An antibody Fv against bacterial acyl carrier protein

The binder covers a mostly helical surface of acyl carrier protein, where acidic side chains surround a nonpolar patch. Every structure and binding effect here is computed; none is measured.

Target: MTDEIKLELLADLFECEVEDLSAEMSVDEIENWDSMTKLSLIVLMDDECGKTLTSDGIKAFKTVRDIMDFMG

Starting Fv: VH: QVQLQESGPGLVKPSETLSLTCSVSGGSKRFPYSTWIRQPPGKGLEWVGYILSRSLTSYNPSLKSRITISVAPSKNHFSLELTSMTAADTAVYYCARVAYSSEELRVYWGQGTLVTVSS VL: DIVMTQSPVSLPVTPGEPASISCNSSQSEGLIPGLIFVDWYLQKPGQSPKLMIYLGSNQEFGVPDRFSGSGSGTDFTLKISRVEAEDVGVYYCMQRLKGLRTFGPGTRVDIK

This is the structural model for those sequences.
């Protein structure tokens, strides 16, 4: 999965335009970083990335790049 | 109010390709799984496949080589093509959309359309 | 391939009494302990299915509090604390695993 596809998918998940999302952004800058968004990310990681994302894994994310790196 | 409606032929000849469209009105289109599910008459539900966003697909392995699911650029309709139809493919076909947004997860269903495969 | 089973096949119920439906997955490999990737659907007579419980124990919007889900490993349960007449229909579990979805065969709930 390319970085471009990762950013497009994450922009959809975060309900923002892909042009407004960058790998260098802090997760604290994501307006709707809430429990449902985190749940959706857990489902996405299992479905599309073959990765198991835990609550501790989510808490460890500091930037969008951290999320993209976990996606593979 | 989100509404889904299946459309397509109710009768398909053996070996031909089924083509169904699901029309979606209302609601948010963000992060949707656009899904096809079928139910043979008098039997249980069978997942056919999904398309996530615009291009990420997953298909039931027992049908995989025969399935194509696609979504319009506007995301206001998505489709199923199922090739090489047989009597075993006679079913009610449902479209569904799984949408995640802040505060909720929702699954919206079409009414279903019966597709009969008949010689 | 994953095979889902459900028990009982048919469950006659008395309104006001509790009910319990079980679902079992043939495959635990790829499932994470403590994560429940099972949803529950109700299909009422003549209707499309409706999501009731997602990801083990989360109630869908508008689902009454009397419905609850739980599970661990390969065993999953839907409970109705006090059955009402409107609860009749066929209940399906569905497992999510690595992009795949597998429905159970269904449990028919009817009033005695």
């Amino acid at each position: 999965m390319t970085d471009e596809i990762k950013l497009e998918l994450l922009a959809d998940l975060f309900e923002c335009e892909v042009e407004d999302l960058s790998a260098e952004m802090s997760v604290d800058e994501i307006e709707n970083w809430d429990s449902m968004t985190k749940l959706s990310l857990i489902v996405l990681m299992d479905d599309e990335c073959g990765k198991t994302l835990t609550s501790d894994g989510i808490k460890a994310f500091k930037t969008v790049r951290d999320i993209m790196d976990f996606m593979g | 109010q989100v509404q889904l409606q299946e459309s397509g032929p109710g009768l398909v000849k053996p070996s031909e390709t089924l083509s169904l469209t699901c029309s979606v009105s209302g609601g948010s289109k963000r992060f949707p799984y656009s899904t096809w599910i079928r139910q043979p008459p008098g039997k249980g539900l069978e997942w056919v496949g999904y398309i996530l966003s615009r291009s990420l697909t997953s298909y039931n392995p027992s049908l995989k080589s025969r399935i194509t699911i696609s979504v319009a650029p506007s995301k206001n309709h998505f489709s199923l093509e199922l090739t090489s139809m047989t009597a075993a493919d006679t079913a009610v076909y449902y479209c569904a959309r799984v949408a995640y947004s802040s505060e909720e997860l929702r699954v919206y269903w079409g009414q279903g359309t019966l597709v009969t495969v008949s010689s | 391939d994953i095979v889902m089973t459900q028990s009982p096949v048919s469950l006659p119920v008395t309104p006001g009494e509790p009910a319990s439906i079980s679902c079992n997955s043939s495959q635990s490999e790829g499932l994470i302990p403590g994560l429940i990737f099972v949803d529950w659907y109700l299909q009422k007579p003549g209707q499309s299915p409706k999501l009731m419980i997602y990801l083990g124990s989360n109630q869908e919007f508008g689902v009454p509090d009397r419905f609850s889900g739980s599970g661990s490993g390969t065993d999953f349960t839907l409970k109705i604390s006090r059955v009402e007449a409107e609860d009749v229909g066929v209940y399906y579990c569905m497992q999510r695993l690595k992009g795949l979805r597998t429905f159970g065969p269904g449990t028919r709930v009817d009033i005695k």

Numbering is sequential along each chain rather than by an antibody convention. Residues marked VH or VL are the binder's, and all others are the target's. Each step modifies the working design, the best so far, and is judged against it.

VH Y33, in CDR-H1, rests against D47 and hydrogen-bonds to it. What happens to predicted binding with VH Y33→V? It falls sharply. Valine makes no lasting contact, and VH Y100 loses touch with V43. A short side chain without a hydroxyl presumably cannot serve this carboxylate.

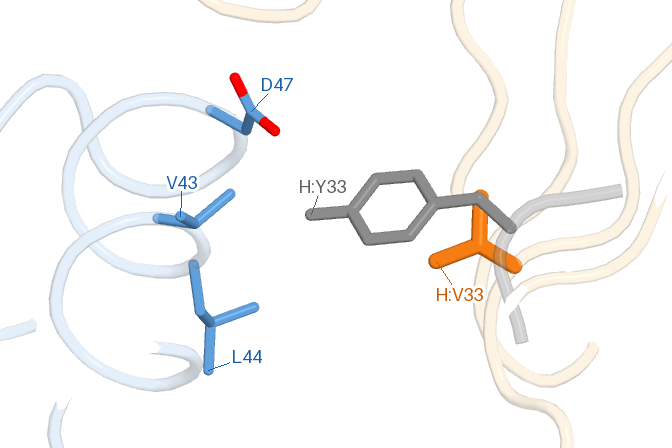
VH Y33→V near V43, L44 and D47, with the old side chain gray, the new one orange and target residues blue. In every panel, a dashed line is a polar contact in that particular model; some don't hold up in repeat predictions, and the text doesn't count them.

VL I32, in CDR-L1, lies against T52. Which is predicted to bind more tightly, VL I32→P or the working design? They look equivalent, so isoleucine stays. Proline also meets T52, which suggests that either nonpolar shape suffices, although the contact between VH Y100 and V43 is lost.

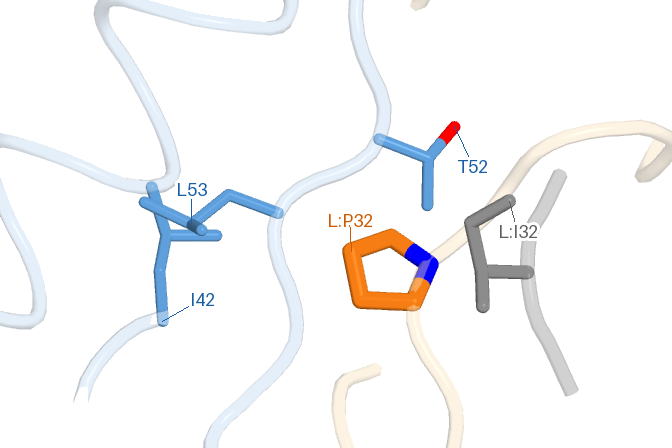
VL I32→P near I42, T52 and L53, with the old binder overlaid on the new pose.

VH Y50, in CDR-H2, hydrogen-bonds to E48. Is VH Y50→H predicted to be beneficial, detrimental or neutral? Strongly detrimental. Histidine finds no stable partner; VH Y100 picks up M36 while VL L55 loses V43. Histidine can donate a hydrogen bond, but probably lacks the reach here.

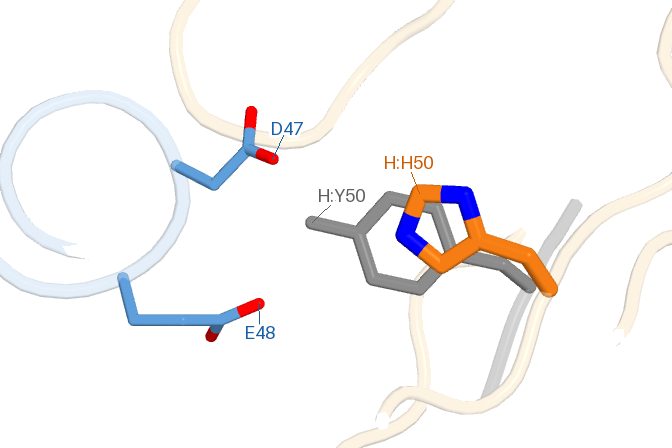
VH Y50→H near D47 and E48.

VH K29, in CDR-H1, has no consistent target contact. Does VH K29→R help, hurt or leave modelled binding alone? It helps, and enters the working design. Arginine forms a salt bridge with E17, though VH S53 loses its hydrogen bond to D12. The longer, forked side chain may engage this acidic loop more readily than lysine.

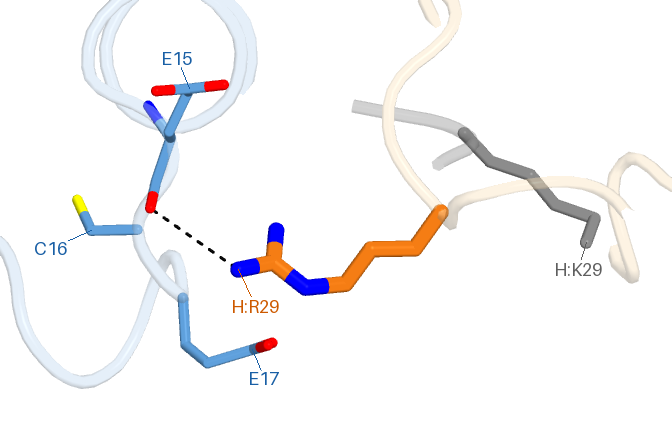
VH K29→R near E15, C16 and E17, with the old binder overlaid on the new pose.

VH R30 now lies against E15 in a salt bridge, VH Y50 touches and bonds to E48, and VL R96 grazes V43. Where does predicted binding go with VH R30→K, VH Y50→R and VL R96→Y together? Far down. No reliable pose emerges, so contacts cannot explain the loss or assign it to one replacement.

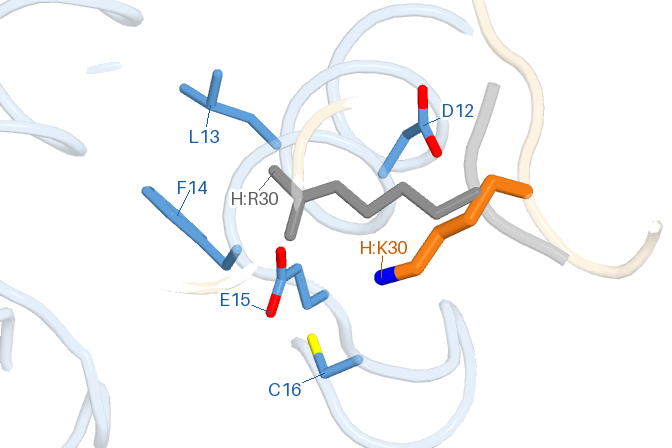
VH R30→K near D12, L13, F14, E15 and C16.

VL F37, in CDR-L1, sits against I42 and D46. Which should bind more tightly in the model, VL F37→Y or the working design? The working design, by a wide margin. Tyrosine keeps D46 but not I42, VL L35 loses L39, and VH Y100 gains M36. The added hydroxyl may disturb the fit against the nonpolar patch.

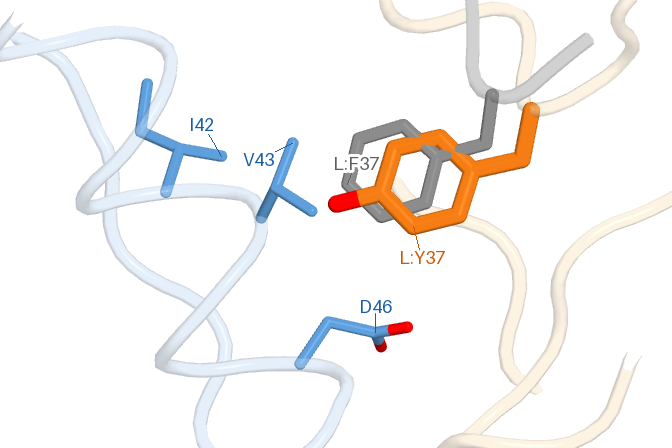
VL F37→Y near I42, V43 and D46.

Return to VH Y50, with its ring and hydroxyl on E48. Which label fits the prediction for VH Y50→L: beneficial, detrimental or neutral? Detrimental, and greatly so. The complex has no trustworthy pose. Taken with the histidine result, this suggests that the position needs both tyrosine's length and its hydroxyl.

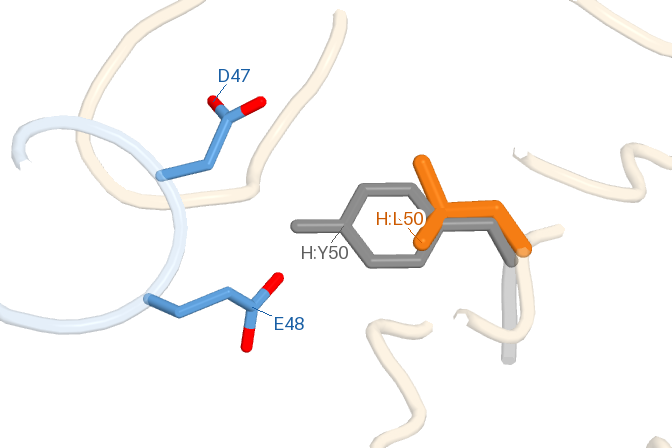
VH Y50→L near D47 and E48.

VH R30 pairs with E15, VL L35 covers L39 and I42, and VL K98 holds D46 by a salt bridge and a backbone hydrogen bond. Are VH R30→S, VL L35→I and VL K98→R together expected to help, hurt or do neither? They hurt. Serine only brushes D12 and E15, and isoleucine barely reaches L39 and I42. Arginine keeps both links to D46 and adds G50, while VH S53 regains D12 and VH L105 meets M36. The losses apparently outweigh the gains, but no single replacement can be blamed.

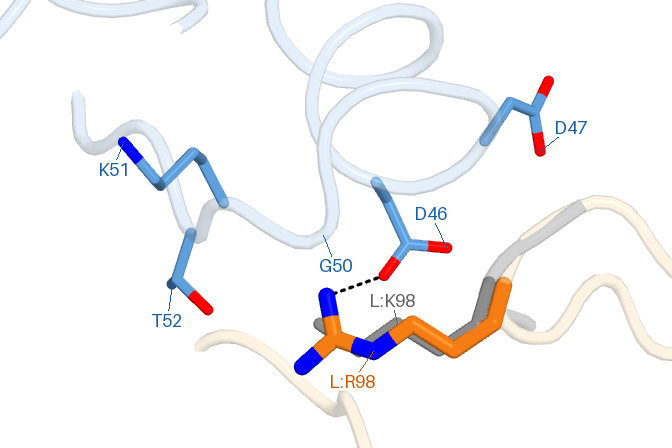
VL K98→R near D46, D47, G50, K51 and T52.

VL R101, in CDR-L3, forms a salt bridge with D47. How does predicted binding respond to VL R101→N? It drops steeply. Asparagine makes no persistent contact, VH Y33 no longer rests on D47, and VH R54 loses a salt bridge with E8. D47 seems to need a long, positive partner.

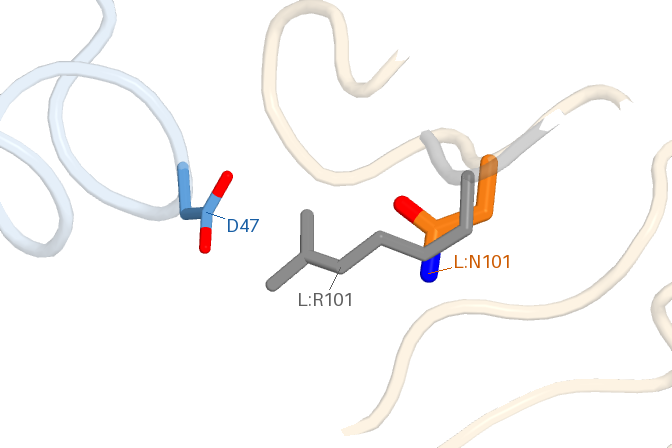
VL R101→N near D47.

VH Y100, in CDR-H3, leans on S40. Between VH Y100→Q and the working design, which is the tighter predicted binder? The working design, by far. Glutamine touches M36 instead, and the pose shifts. VH R30 gains a hydrogen bond to T37, but VH Y33 loses packing on D47, VH R54 loses E8 and VL Y54 loses M36. The broad ring probably helps seat the binder.

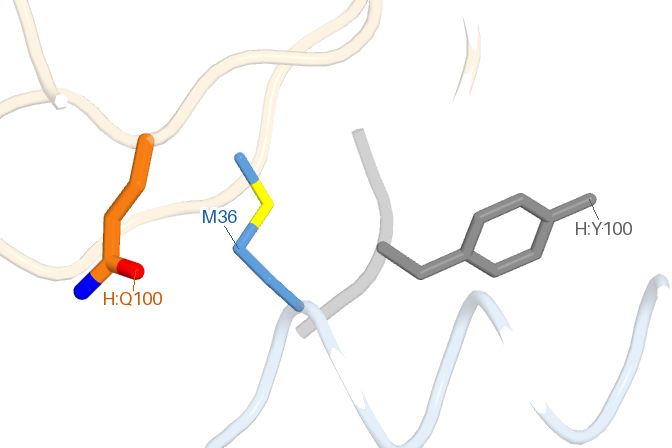
VH Y100→Q near M36, with the old binder overlaid on the new pose.

VL P33, in CDR-L1, makes no regular contact with the target. Would you expect VL P33→D to be beneficial, detrimental or neutral in the model? Beneficial, and it is kept. Aspartate nestles against I42, T54 and S55, hydrogen-bonding to both the backbone and side chain of S55. Those bonds plausibly outweigh VL E29 approaching the like-charged D46 and VL Y54 leaving M36. Even an acidic target has room for a carboxylate where donors await it.

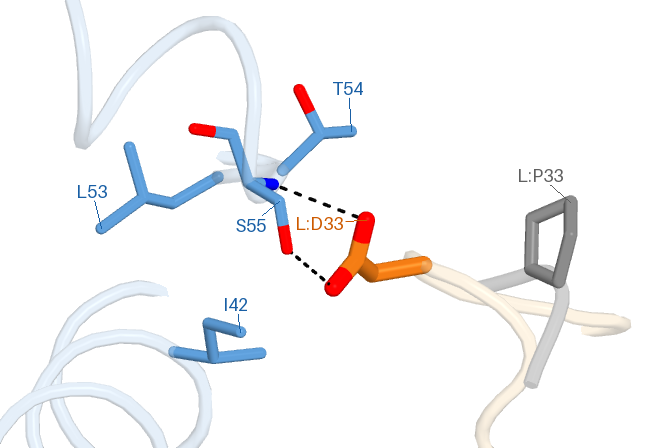
VL P33→D near I42, L53, T54 and S55.

VH L52 touches L9 and E48, VL F37 touches D46, and VL R101 pairs with D47. Do VH L52→V, VL F37→I and VL R101→W together help, hurt or spare predicted binding? They hurt badly. Valine keeps only E48, isoleucine has no firm contact, and tryptophan skims D47. Among other rearrangements, VL D33 loses I42. The missing salt bridge echoes the asparagine result, though all three replacements may contribute.

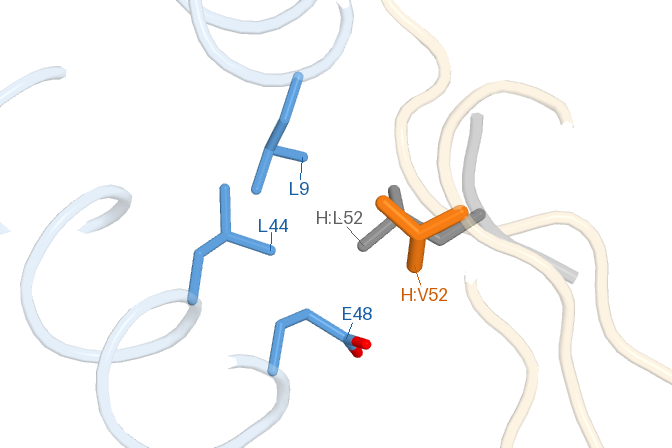
VH L52→V near L9, L44 and E48.

VH R30 now bonds to the L13 backbone and pairs with E15. VH F31 has lost its initial hold on the target, and VH S101 grazes E15 and M36. What becomes of predicted binding with VH R30→G, VH F31→L and VH S101→T? It rises, and all three are carried forward. Glycine's backbone bonds to E15, leucine settles against L9, D12, L13 and L44, and threonine lightly touches E15, M36 and S40. VH R29 and VH S102 also engage E15, and VH Y100 regains V43. A more flexible CDR-H1 may let leucine reach the nonpolar patch, but the credit belongs to the set.

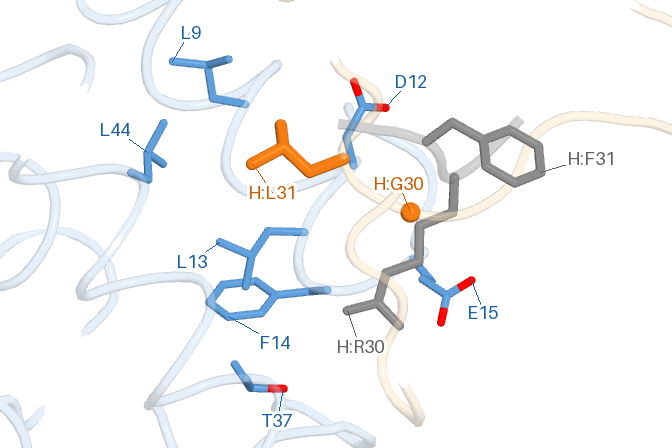
VH F31→L and VH R30→G near L9, D12, L13, F14, E15, T37 and L44.

VH E103 brushes M36, VL L35 covers L39 and I42, and VL R96 grazes V43. Which does the model favor, the working design or a variant with VH E103→Q, VL L35→V and VL R96→D? The working design, overwhelmingly. Glutamine still brushes M36, valine loses contact, and aspartate sits near the negative D46 and D47. The packing of VL I32 and VL D33 also suffers. Repulsion and a poorer fit are both plausible causes, and cannot be separated here.

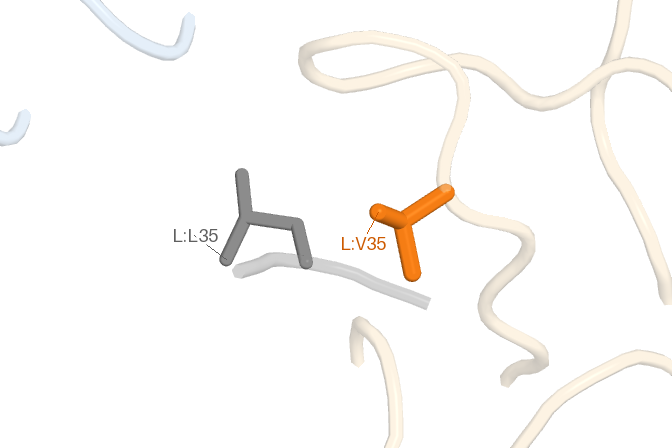
VL L35→V, with the old binder overlaid on the new pose and no target residue close enough to draw.

VH E104, in CDR-H3, only just reaches M36. Is the predicted effect of VH E104→G beneficial, detrimental or neutral? About neutral, so glutamate remains. Glycine has the same faint contact, and VH P32 now meets D12. This side chain seems to contribute little.

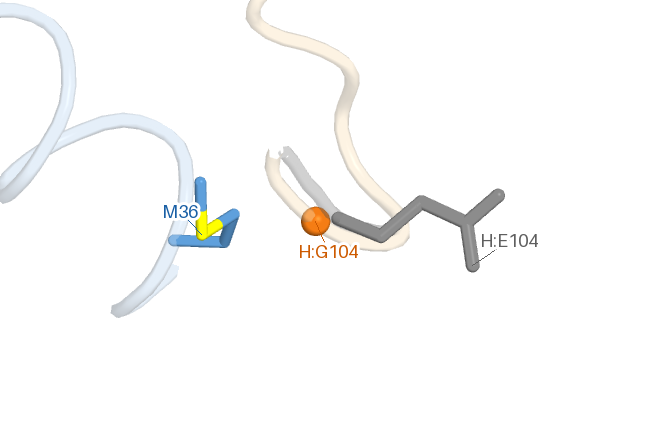
VH E104→G near M36.

The best design overall carries VH K29→R, VH R30→G, VH F31→L, VH S101→T and VL P33→D. It is predicted to bind far better than the starting Fv, with a confidently modelled interface.

Final Fv: VH: QVQLQESGPGLVKPSETLSLTCSVSGGSRGLPYSTWIRQPPGKGLEWVGYILSRSLTSYNPSLKSRITISVAPSKNHFSLELTSMTAADTAVYYCARVAYTSEELRVYWGQGTLVTVSS VL: DIVMTQSPVSLPVTPGEPASISCNSSQSEGLIDGLIFVDWYLQKPGQSPKLMIYLGSNQEFGVPDRFSGSGSGTDFTLKISRVEAEDVGVYYCMQRLKGLRTFGPGTRVDIK

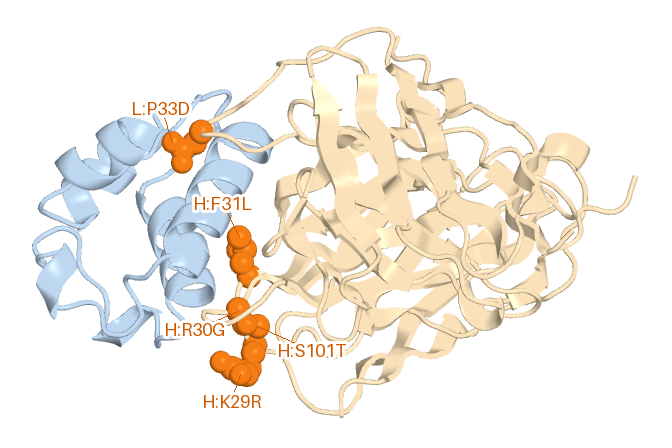
The whole final complex, with the target pale blue, the binder pale orange and side chains that differ from the start as orange spheres.

So what does this target want? The predictions favor long hydrogen-bond donors and positive charges facing its acids: tyrosine at VH 33 and arginine at VL 101 for D47, tyrosine at VH 50 for E48, and arginine at VH 29 for the E15 loop. VL K98 pairs with D46, VH R54 with E4 and E8, and VH K75 with D12. They also favor tyrosine at VH 100 over S40 and V43, phenylalanine at VL 37, and aspartate at VL 33 beside S55.

Leucines at VH 31, VH 52 and VL 35 cover the nonpolar surface, although these positions change only alongside others. VL 32 and VH 104 each tolerate the alternative tried. The predictions argue against shortening the partners of D47 and E48, removing the ring at VH 100 or adding a hydroxyl at VL 37, and more tentatively against placing a negative charge near D46 and D47.